# Side-chain swaps in a minibinder for an IFT140 propeller protein

The target is an IFT140 first beta-propeller domain-containing protein from the fish group Percomorphaceae, and the sequence used may be just one domain of it. The site is a patch of beta strands and adjoining loops, with a mix of hydrophobic, polar and charged side chains.

Target sequence: MAVYFDHPIDAPESSGAPIQLTWHPVSPVLAVASSSPSSGGTVDVYMQQGDFVEKCHLERSYQPTVVHWHPTKPVLAVGWGNGEVILLTYPSGDHTALPNTHSVSCTLLKWSGLGSRLVTGDQVKTRFESHRSRL

Starting binder, 83 residues: DFVRALRRATARHLDEILAAAPGGRAELLERVSEIAVERDSSGRWWLVEPVRYIVRYPSGRRARKSLRGYLPLTEAQAREVRQ

The predicted pose of the binder on its target:
Amino acid sequence: MAVYFDHPIDAPESSGAPIQLTWHPVSPVLAVASSSPSSGGTVDVYMQQGDFVEKCHLERSYQPTVVHWHPTKPVLAVGWGNGEVILLTYPSGDHTALPNTHSVSCTLLKWSGLGSRLVTGDQVKTRFESHRSRL
Amino acid sequence: DFVRALRRATARHLDEILAAAPGGRAELLERVSEIAVERDSSGRWWLVEPVRYIVRYPSGRRARKSLRGYLPLTEAQAREVRQ
Repeated sequence: MAVYFDHPIDAPESSGAPIQLTWHPVSPVLAVASSSPSSGGTVDVYMQQGDFVEKCHLERSYQPTVVHWHPTKPVLAVGWGNGEVILLTYPSGDHTALPNTHSVSCTLLKWSGLGSRLVTGDQVKTRFESHRSRL
Repeated sequence: DFVRALRRATARHLDEILAAAPGGRAELLERVSEIAVERDSSGRWWLVEPVRYIVRYPSGRRARKSLRGYLPLTEAQAREVRQ
């Protein structure tokens, strides 16, 4: 997938197929979550002119599943297929793991409207269950 | 206070999850939550509300899921809550 800027850019060769793209709501910064050719995944950050922010590159052996920018701060929340949640700061590339997140894929990340709170959620393996009891 | 604000945020997001469920609004069958103070990998303190819940979808399928709310604390706030 190609992302449009004033100058054409291509995704890095190591990134594989894009899963999600999200612009920061108030800054000209784009986050791209991608699958990796080796069945893992990456997160990369670009400025409005397509400038790659090398320090913000994240690569894991599991895929990113959801990303969400803080509404005002340059902080990206990244949820991963193993349930981990990382907070990544642009442009420094500093990142931290939230405590005790999930043991299965993290599929929900939402910052509150003012960015004072973050909510994370998982997706448990789906099993078909019927409520057709004889009740 | 900030505990109440966090509980409202997690409740709001849970309601949004139920409303956006596949096939229409899901029914909340059970909800168990608590309040904790936890430290992240950088040493920063967080107020946390882990929520475990069971939903029933319009299809009749049930699922067991979890949700966690996080609110960053200053050192002073962390001491206050931990007392």

All structures here come from a model, and the effects on binding are computed from them rather than measured.

At the start, the binder's fourth strand makes backbone hydrogen bonds with target L118, T120 and D122. Its first helix lies against target L108, K110, R117 and V119, while its second and third strands meet the region around target P99. Each round makes one swap in the baseline, the best design so far.

## Round 1: P72->G

Is P72->G predicted to improve binding, or is it a liability? It is a large liability. Binder P72, in the fourth strand, only grazes target S116, yet with glycine the model cannot place the binder confidently. So light a contact hardly explains the loss. Proline restricts the backbone and glycine frees it, so the swap may loosen the strand that pairs with the target.

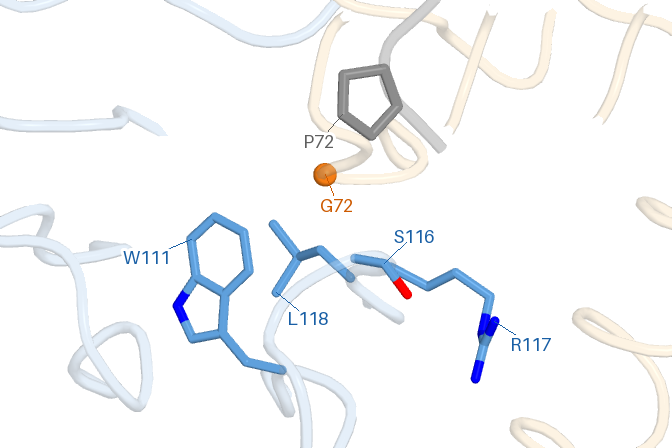
P72->G overlaid on the baseline pose near target S116, R117 and L118, with the old side chain gray, the new one orange and target residues blue. Here and below, any dashes link polar atoms that lie close in one sampled model; some don't hold up in repeat predictions, and the text doesn't count them.

## Round 2: R39->F

What is the expected impact of R39->F on binding strength? It falls sharply. Binder R39 sits in the second strand and just brushes target P99, and the phenylalanine variant has no reliable pose. The contacts offer no explanation, though a rigid, hydrophobic ring might disturb the binder's own sheet.

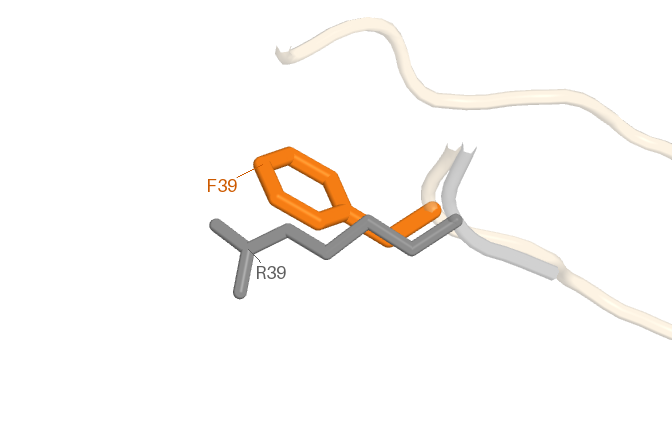
R39->F overlaid on the baseline pose, with no target residue close enough to draw.

## Round 3: D40->L

How does the D40->L variant stack up against the baseline on predicted binding? Far behind it. Binder D40, also in the second strand, rests against target P99. Leucine might seem a natural partner for a proline ring, but the model finds no convincing complex. Its bulky, branched end may fit this spot poorly.

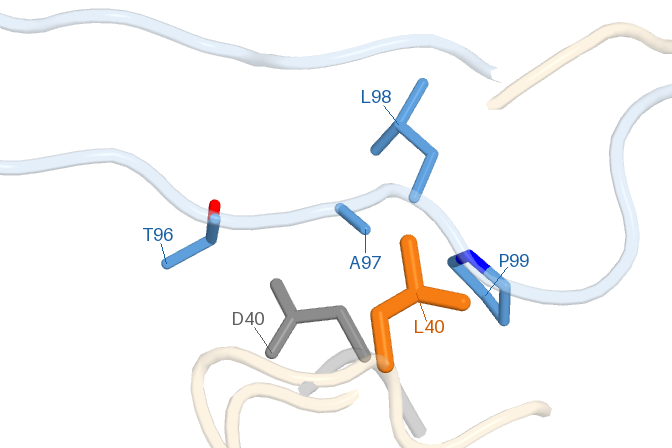
D40->L overlaid on the baseline pose beside target T96, A97, L98 and P99.

## Round 4: S66->T

How does S66->T rate as a change to modelled binding? Beneficial, most likely. Binder S66, in the fourth strand, hydrogen-bonds to target H102 and D122 and pairs its backbone with D122. Threonine keeps all of this, so the contacts do not account for the gain. Threonine favors beta structure more than serine does, and may steady the strand while still offering a hydroxyl. T66 joins the baseline.

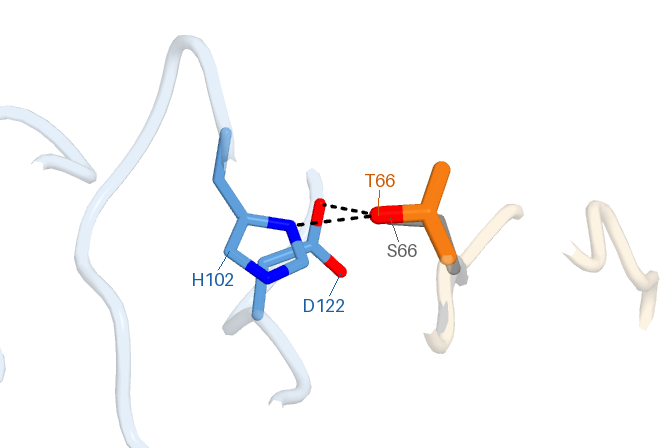
S66->T beside target H102 and D122.

## Round 5: K65->N

Does K65->N improve computed binding, or is it a liability? It improves it. Binder K65, in the fourth strand, lightly touches target D122 and V124, and asparagine is similarly peripheral, also brushing Q123. Next door, binder T66 gives up its side-chain hydrogen bonds to target H102 and D122 and packs against H102 instead.

Those hydrogen bonds therefore look dispensable, although the contacts leave the cause of the gain unclear. The baseline now carries N65 and T66.

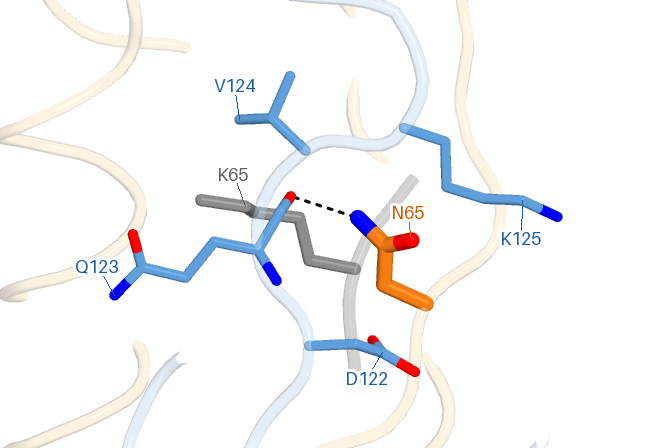
K65->N beside target D122, Q123, V124 and K125.

## Round 6: I17->Q

What does I17->Q do to predicted binding strength? It leaves it essentially unaffected. In the baseline, binder I17 on the first helix only skims target L108 and Q123. Glutamine packs against L108, while binder N65 gains packing with target Q123 and a hydrogen bond to the backbone of V124. The extra contacts bring no clear advantage, so I17 stays.

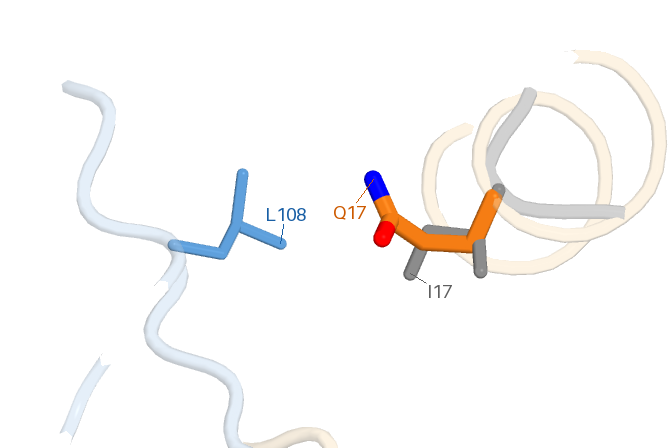
I17->Q beside target L108, with the old binder laid onto the new pose.

## Round 7: Y70->V

Where does the Y70->V variant stand against the baseline on expected binding? A long way behind. Binder Y70, in the fourth strand, packs against target L98, P99, L118 and T120. Its hydroxyl hydrogen-bonds to the backbone of P99, and its own backbone pairs with L118.

With valine, no dependable pose emerges. Valine suits a strand, but it probably lacks the reach to cover this surface, and it has no hydroxyl to offer.

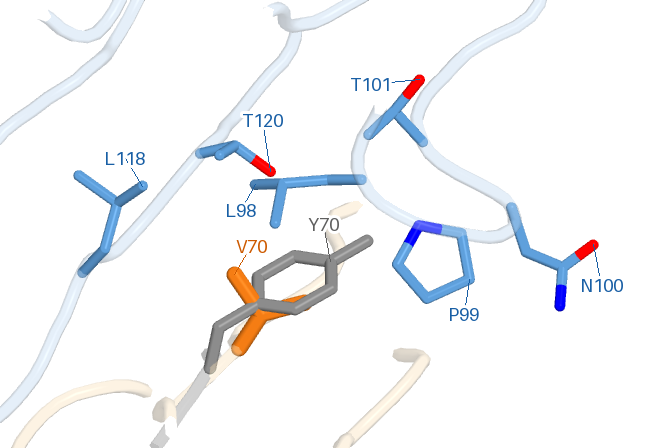
Y70->V overlaid on the baseline pose among target L98, P99, L118 and T120.

## Round 8: P22->F

How should P22->F be rated for predicted binding? Harmful, most likely. Binder P22 lies in a loop and makes glancing contact with target R127. Phenylalanine finds no consistent partner on the target, and the binder shifts position. The large ring may be awkward to accommodate in this loop, with no new packing to compensate.

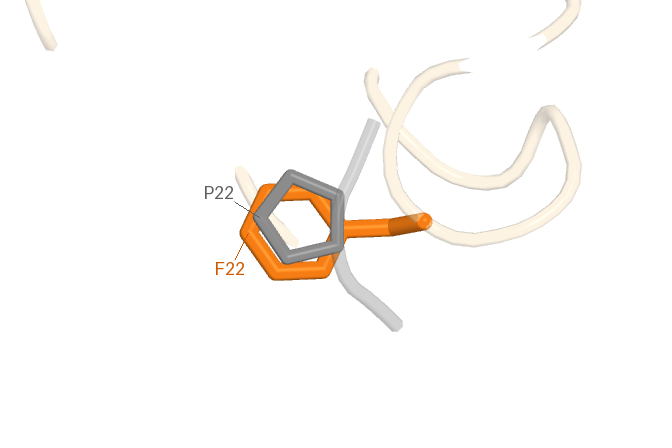
P22->F with the old binder laid onto the new pose and no target residue close enough to draw.

## Round 9: I17->K

Is I17->K expected to help binding, or is it a liability? It is a severe liability. The pose changes, and the helix position that skimmed target L108 and Q123 now meets a different region. The lysine packs against and hydrogen-bonds to target H7, bonds to the backbone of Q49, and forms a salt bridge with D51.

These attractive-looking contacts belong to a much poorer arrangement. Since neutral glutamine is tolerated here, the positive charge may be the trouble, perhaps because this helix faces target K110 and R117.

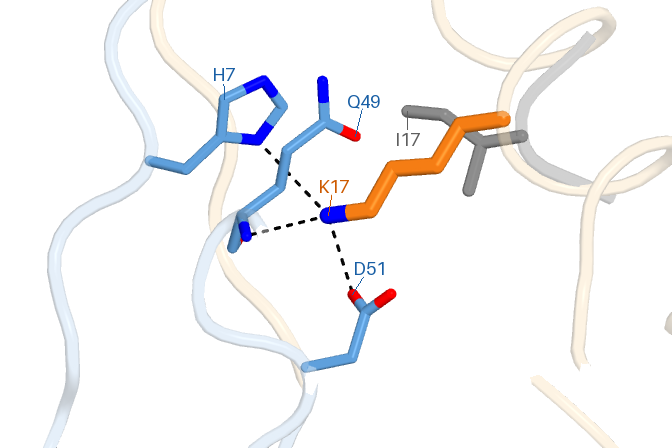
I17->K beside target H7, Q49 and D51, with the old binder laid onto the new pose.

## Round 10: Y70->R

What impact does Y70->R have on modelled binding strength? It drops steeply. The swap removes the ring that covers target L98, P99, L118 and T120, along with the hydroxyl that bonds to P99, and the model can no longer settle on a pose. Arginine has the length valine lacks, but a flexible, charged chain is probably a poor match for this largely nonpolar patch.

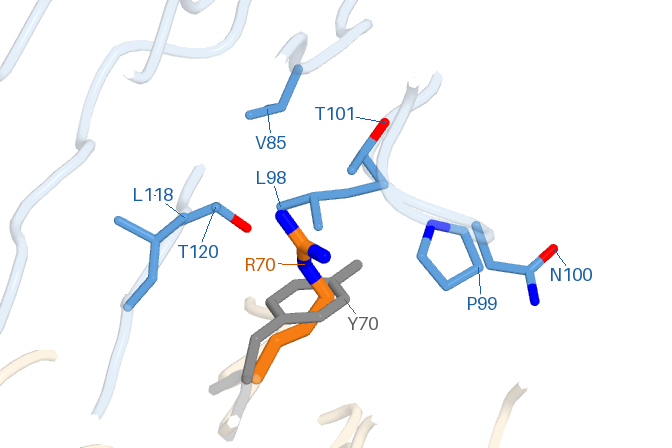
Y70->R overlaid on the baseline pose among target V85, L98, P99, L118 and T120.

## Round 11: P22->A

How does the P22->A variant compare with the baseline on computed binding? Roughly level. Where the loop proline grazes target R127, alanine packs against E129. Binder Y57 also gains a hydrogen bond to target Q123, and binder N65 bonds to D122 and packs against Q123.

Proline seems unnecessary here, which fits the idea that phenylalanine's bulk is what hurts. With no clear gain, the baseline keeps P22.

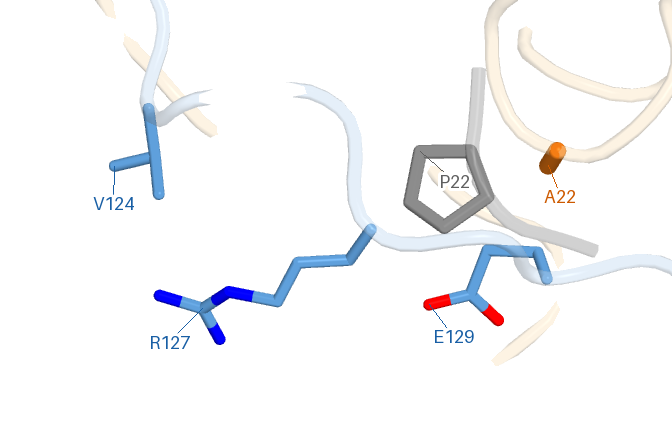
P22->A near target V124, R127 and E129.

## Round 12: D40->M

How does D40->M rate for expected binding? Neutral, most likely. In this baseline, binder D40 lightly touches target T96, A97 and P99, whereas methionine packs against L98 and P99. Elsewhere, binder E38 loses its hold on target N100, binder H13 stops packing against target K110, and binder R12 comes close to the like-charged target R117.

The gains and losses may cancel, and D40 stays. Methionine's result suggests that leucine's problem is its shape rather than the missing negative charge, since an unbranched chain can adapt more easily.

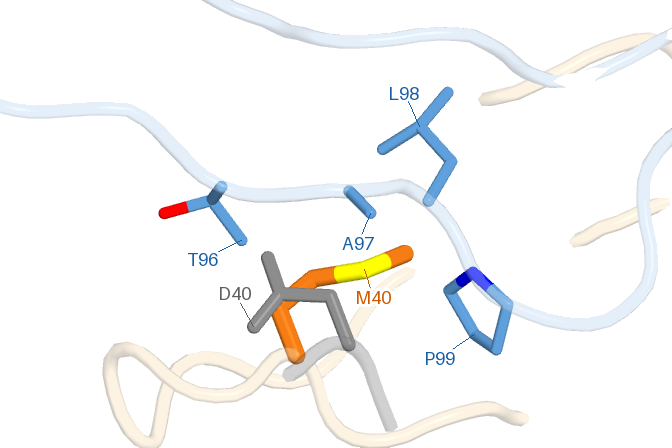
D40->M beside target T96, A97, L98 and P99.

## Round 13: R39->N

Does R39->N improve predicted binding, or is it a liability? Neither; it is neutral. Asparagine brushes target P99 just as arginine does. This second-strand position apparently needs neither length nor positive charge, so the earlier loss probably reflects something about phenylalanine itself. R39 is retained.

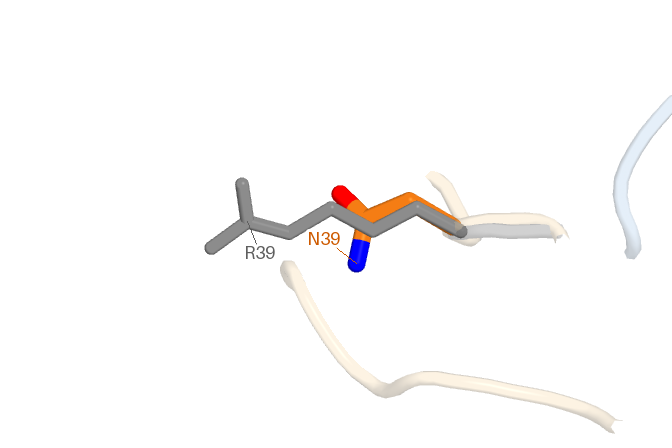
R39->N, with no target residue close enough to draw.

## Round 14: H13->V

What is the computed impact of H13->V on binding strength? It increases. Binder H13, on the first helix, packs against target K110 and V119. Valine keeps both partners and adds L108. A compact hydrophobic group plausibly fits better than a polar ring among leucine, valine and the hydrocarbon stem of lysine.

The wider interface adjusts too. The backbone of binder A5 bonds to target R117, binder D40 packs against target P99, and binder S41 bonds to target T96. Packing is lost between binder S42 and target T96, and between binder Y70 and target L118. V13 joins N65 and T66 in the baseline.

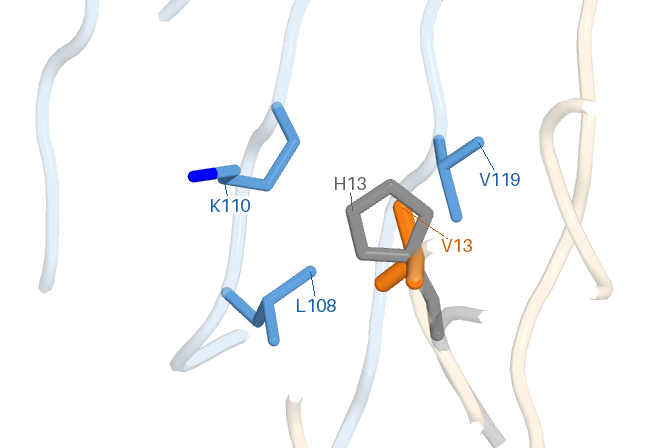
H13->V among target L108, K110 and V119.

## Round 15: R68->Q

How does the R68->Q variant stack up against the baseline on modelled binding? About level. Binder R68, in the fourth strand, lies along target N100, T101 and H102, hydrogen-bonds to the backbone of N100, and pairs its own backbone with T120. Glutamine keeps these bonds but packs only against H102.

Binder I17, A19 and A20 gain contacts with target V124, R127 and T126, respectively, while binder D40 and W46 lose their packing on target P99. The positive charge appears optional, but R68 stays.

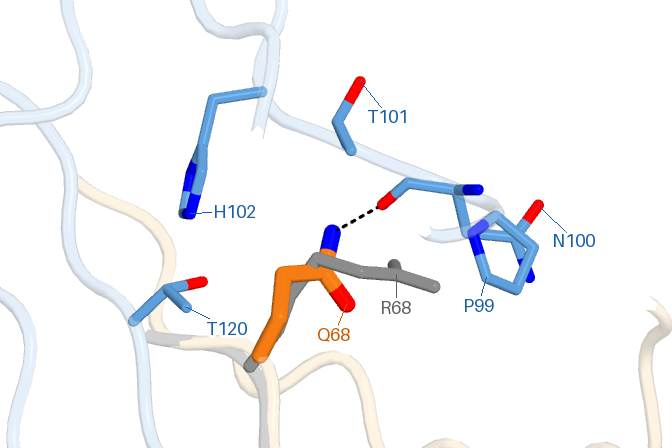
R68->Q beside target N100, T101, H102 and T120.

## Round 16: R68->L

How does R68->L rate as a change to predicted binding? Neutral, most likely. Leucine preserves the packing along target N100, T101 and H102 and the backbone pairing with T120, but cannot make arginine's hydrogen bond to N100. Binder D40 trades target P99 for T96, binder S41 adds a backbone bond to T96, and binder E38 lets go of target N100.

Arginine, glutamine and leucine all pair with target T120 and pack against H102, which may be what matters most here. The baseline is unchanged.

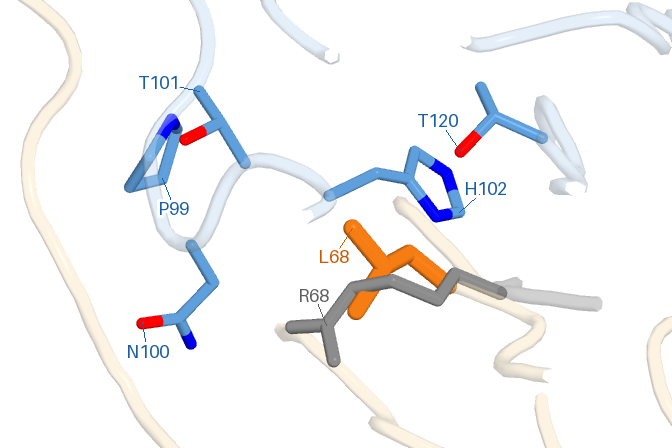
R68->L beside target N100, T101, H102 and T120.

## Round 17: Y70->R

With V13 in the baseline, is Y70->R predicted to improve binding, or is it a liability? It is again a large liability. Binder Y70 now packs against target L98, P99 and T120 and retains its hydrogen bonds to the backbones of P99 and L118. Arginine once more leaves the model without a trustworthy pose, so the improved helix does not appear to make up for losing the tyrosine.

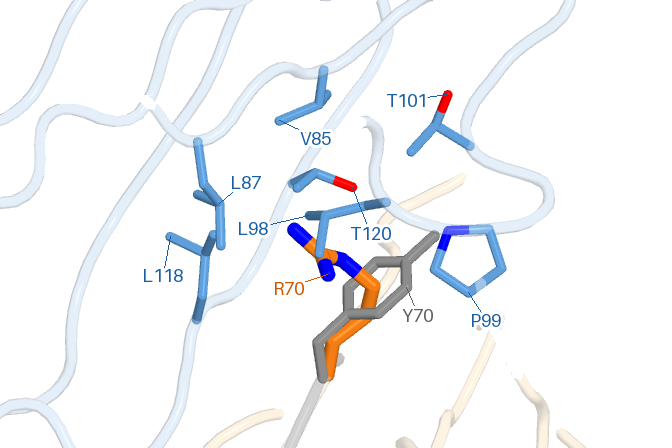
Y70->R overlaid on the baseline pose among target L87, L98, P99, L118 and T120.

## The resulting design

The best design combines H13->V, K65->N and S66->T. Its predicted binding is far better than that of the starting binder, and its interface is modelled with confidence.

Final sequence: DFVRALRRATARVLDEILAAAPGGRAELLERVSEIAVERDSSGRWWLVEPVRYIVRYPSGRRARNTLRGYLPLTEAQAREVRQ

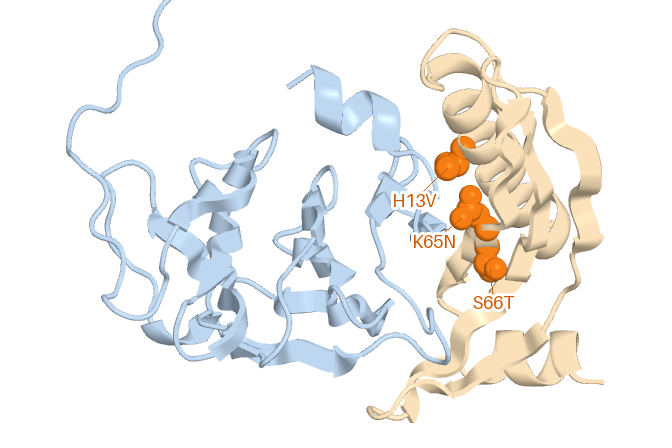
The whole final complex, with the target pale blue, the binder pale orange and the side chains that differ from the start as orange spheres.

## What this target wants from a binder

The predictions favor a binder strand whose positions 66, 68 and 70 make backbone hydrogen bonds with target D122, T120 and L118. They favor tyrosine at 70, covering target L98 and P99 and bonding to the backbone of P99. Threonine is preferred over serine at 66, and asparagine over lysine at 65, while 68 accepts arginine, glutamine or leucine.

On the helix, they favor a compact hydrophobic residue at binder position 13, against target L108, K110 and V119, and an uncharged one at 17. The modelled interface also includes binder E16 in a salt bridge with target K110, binder W46 against target L87, L98 and P99, and binder L6, A9 and L71 against target R117, though no swap tests these.

The swaps to avoid, by these predictions, are valine or arginine at binder position 70, glycine at 72, lysine at 17, leucine at 40, and phenylalanine at 22 or 39. Several of these positions hardly touch the target, so a light contact is no assurance that a residue can be swapped freely.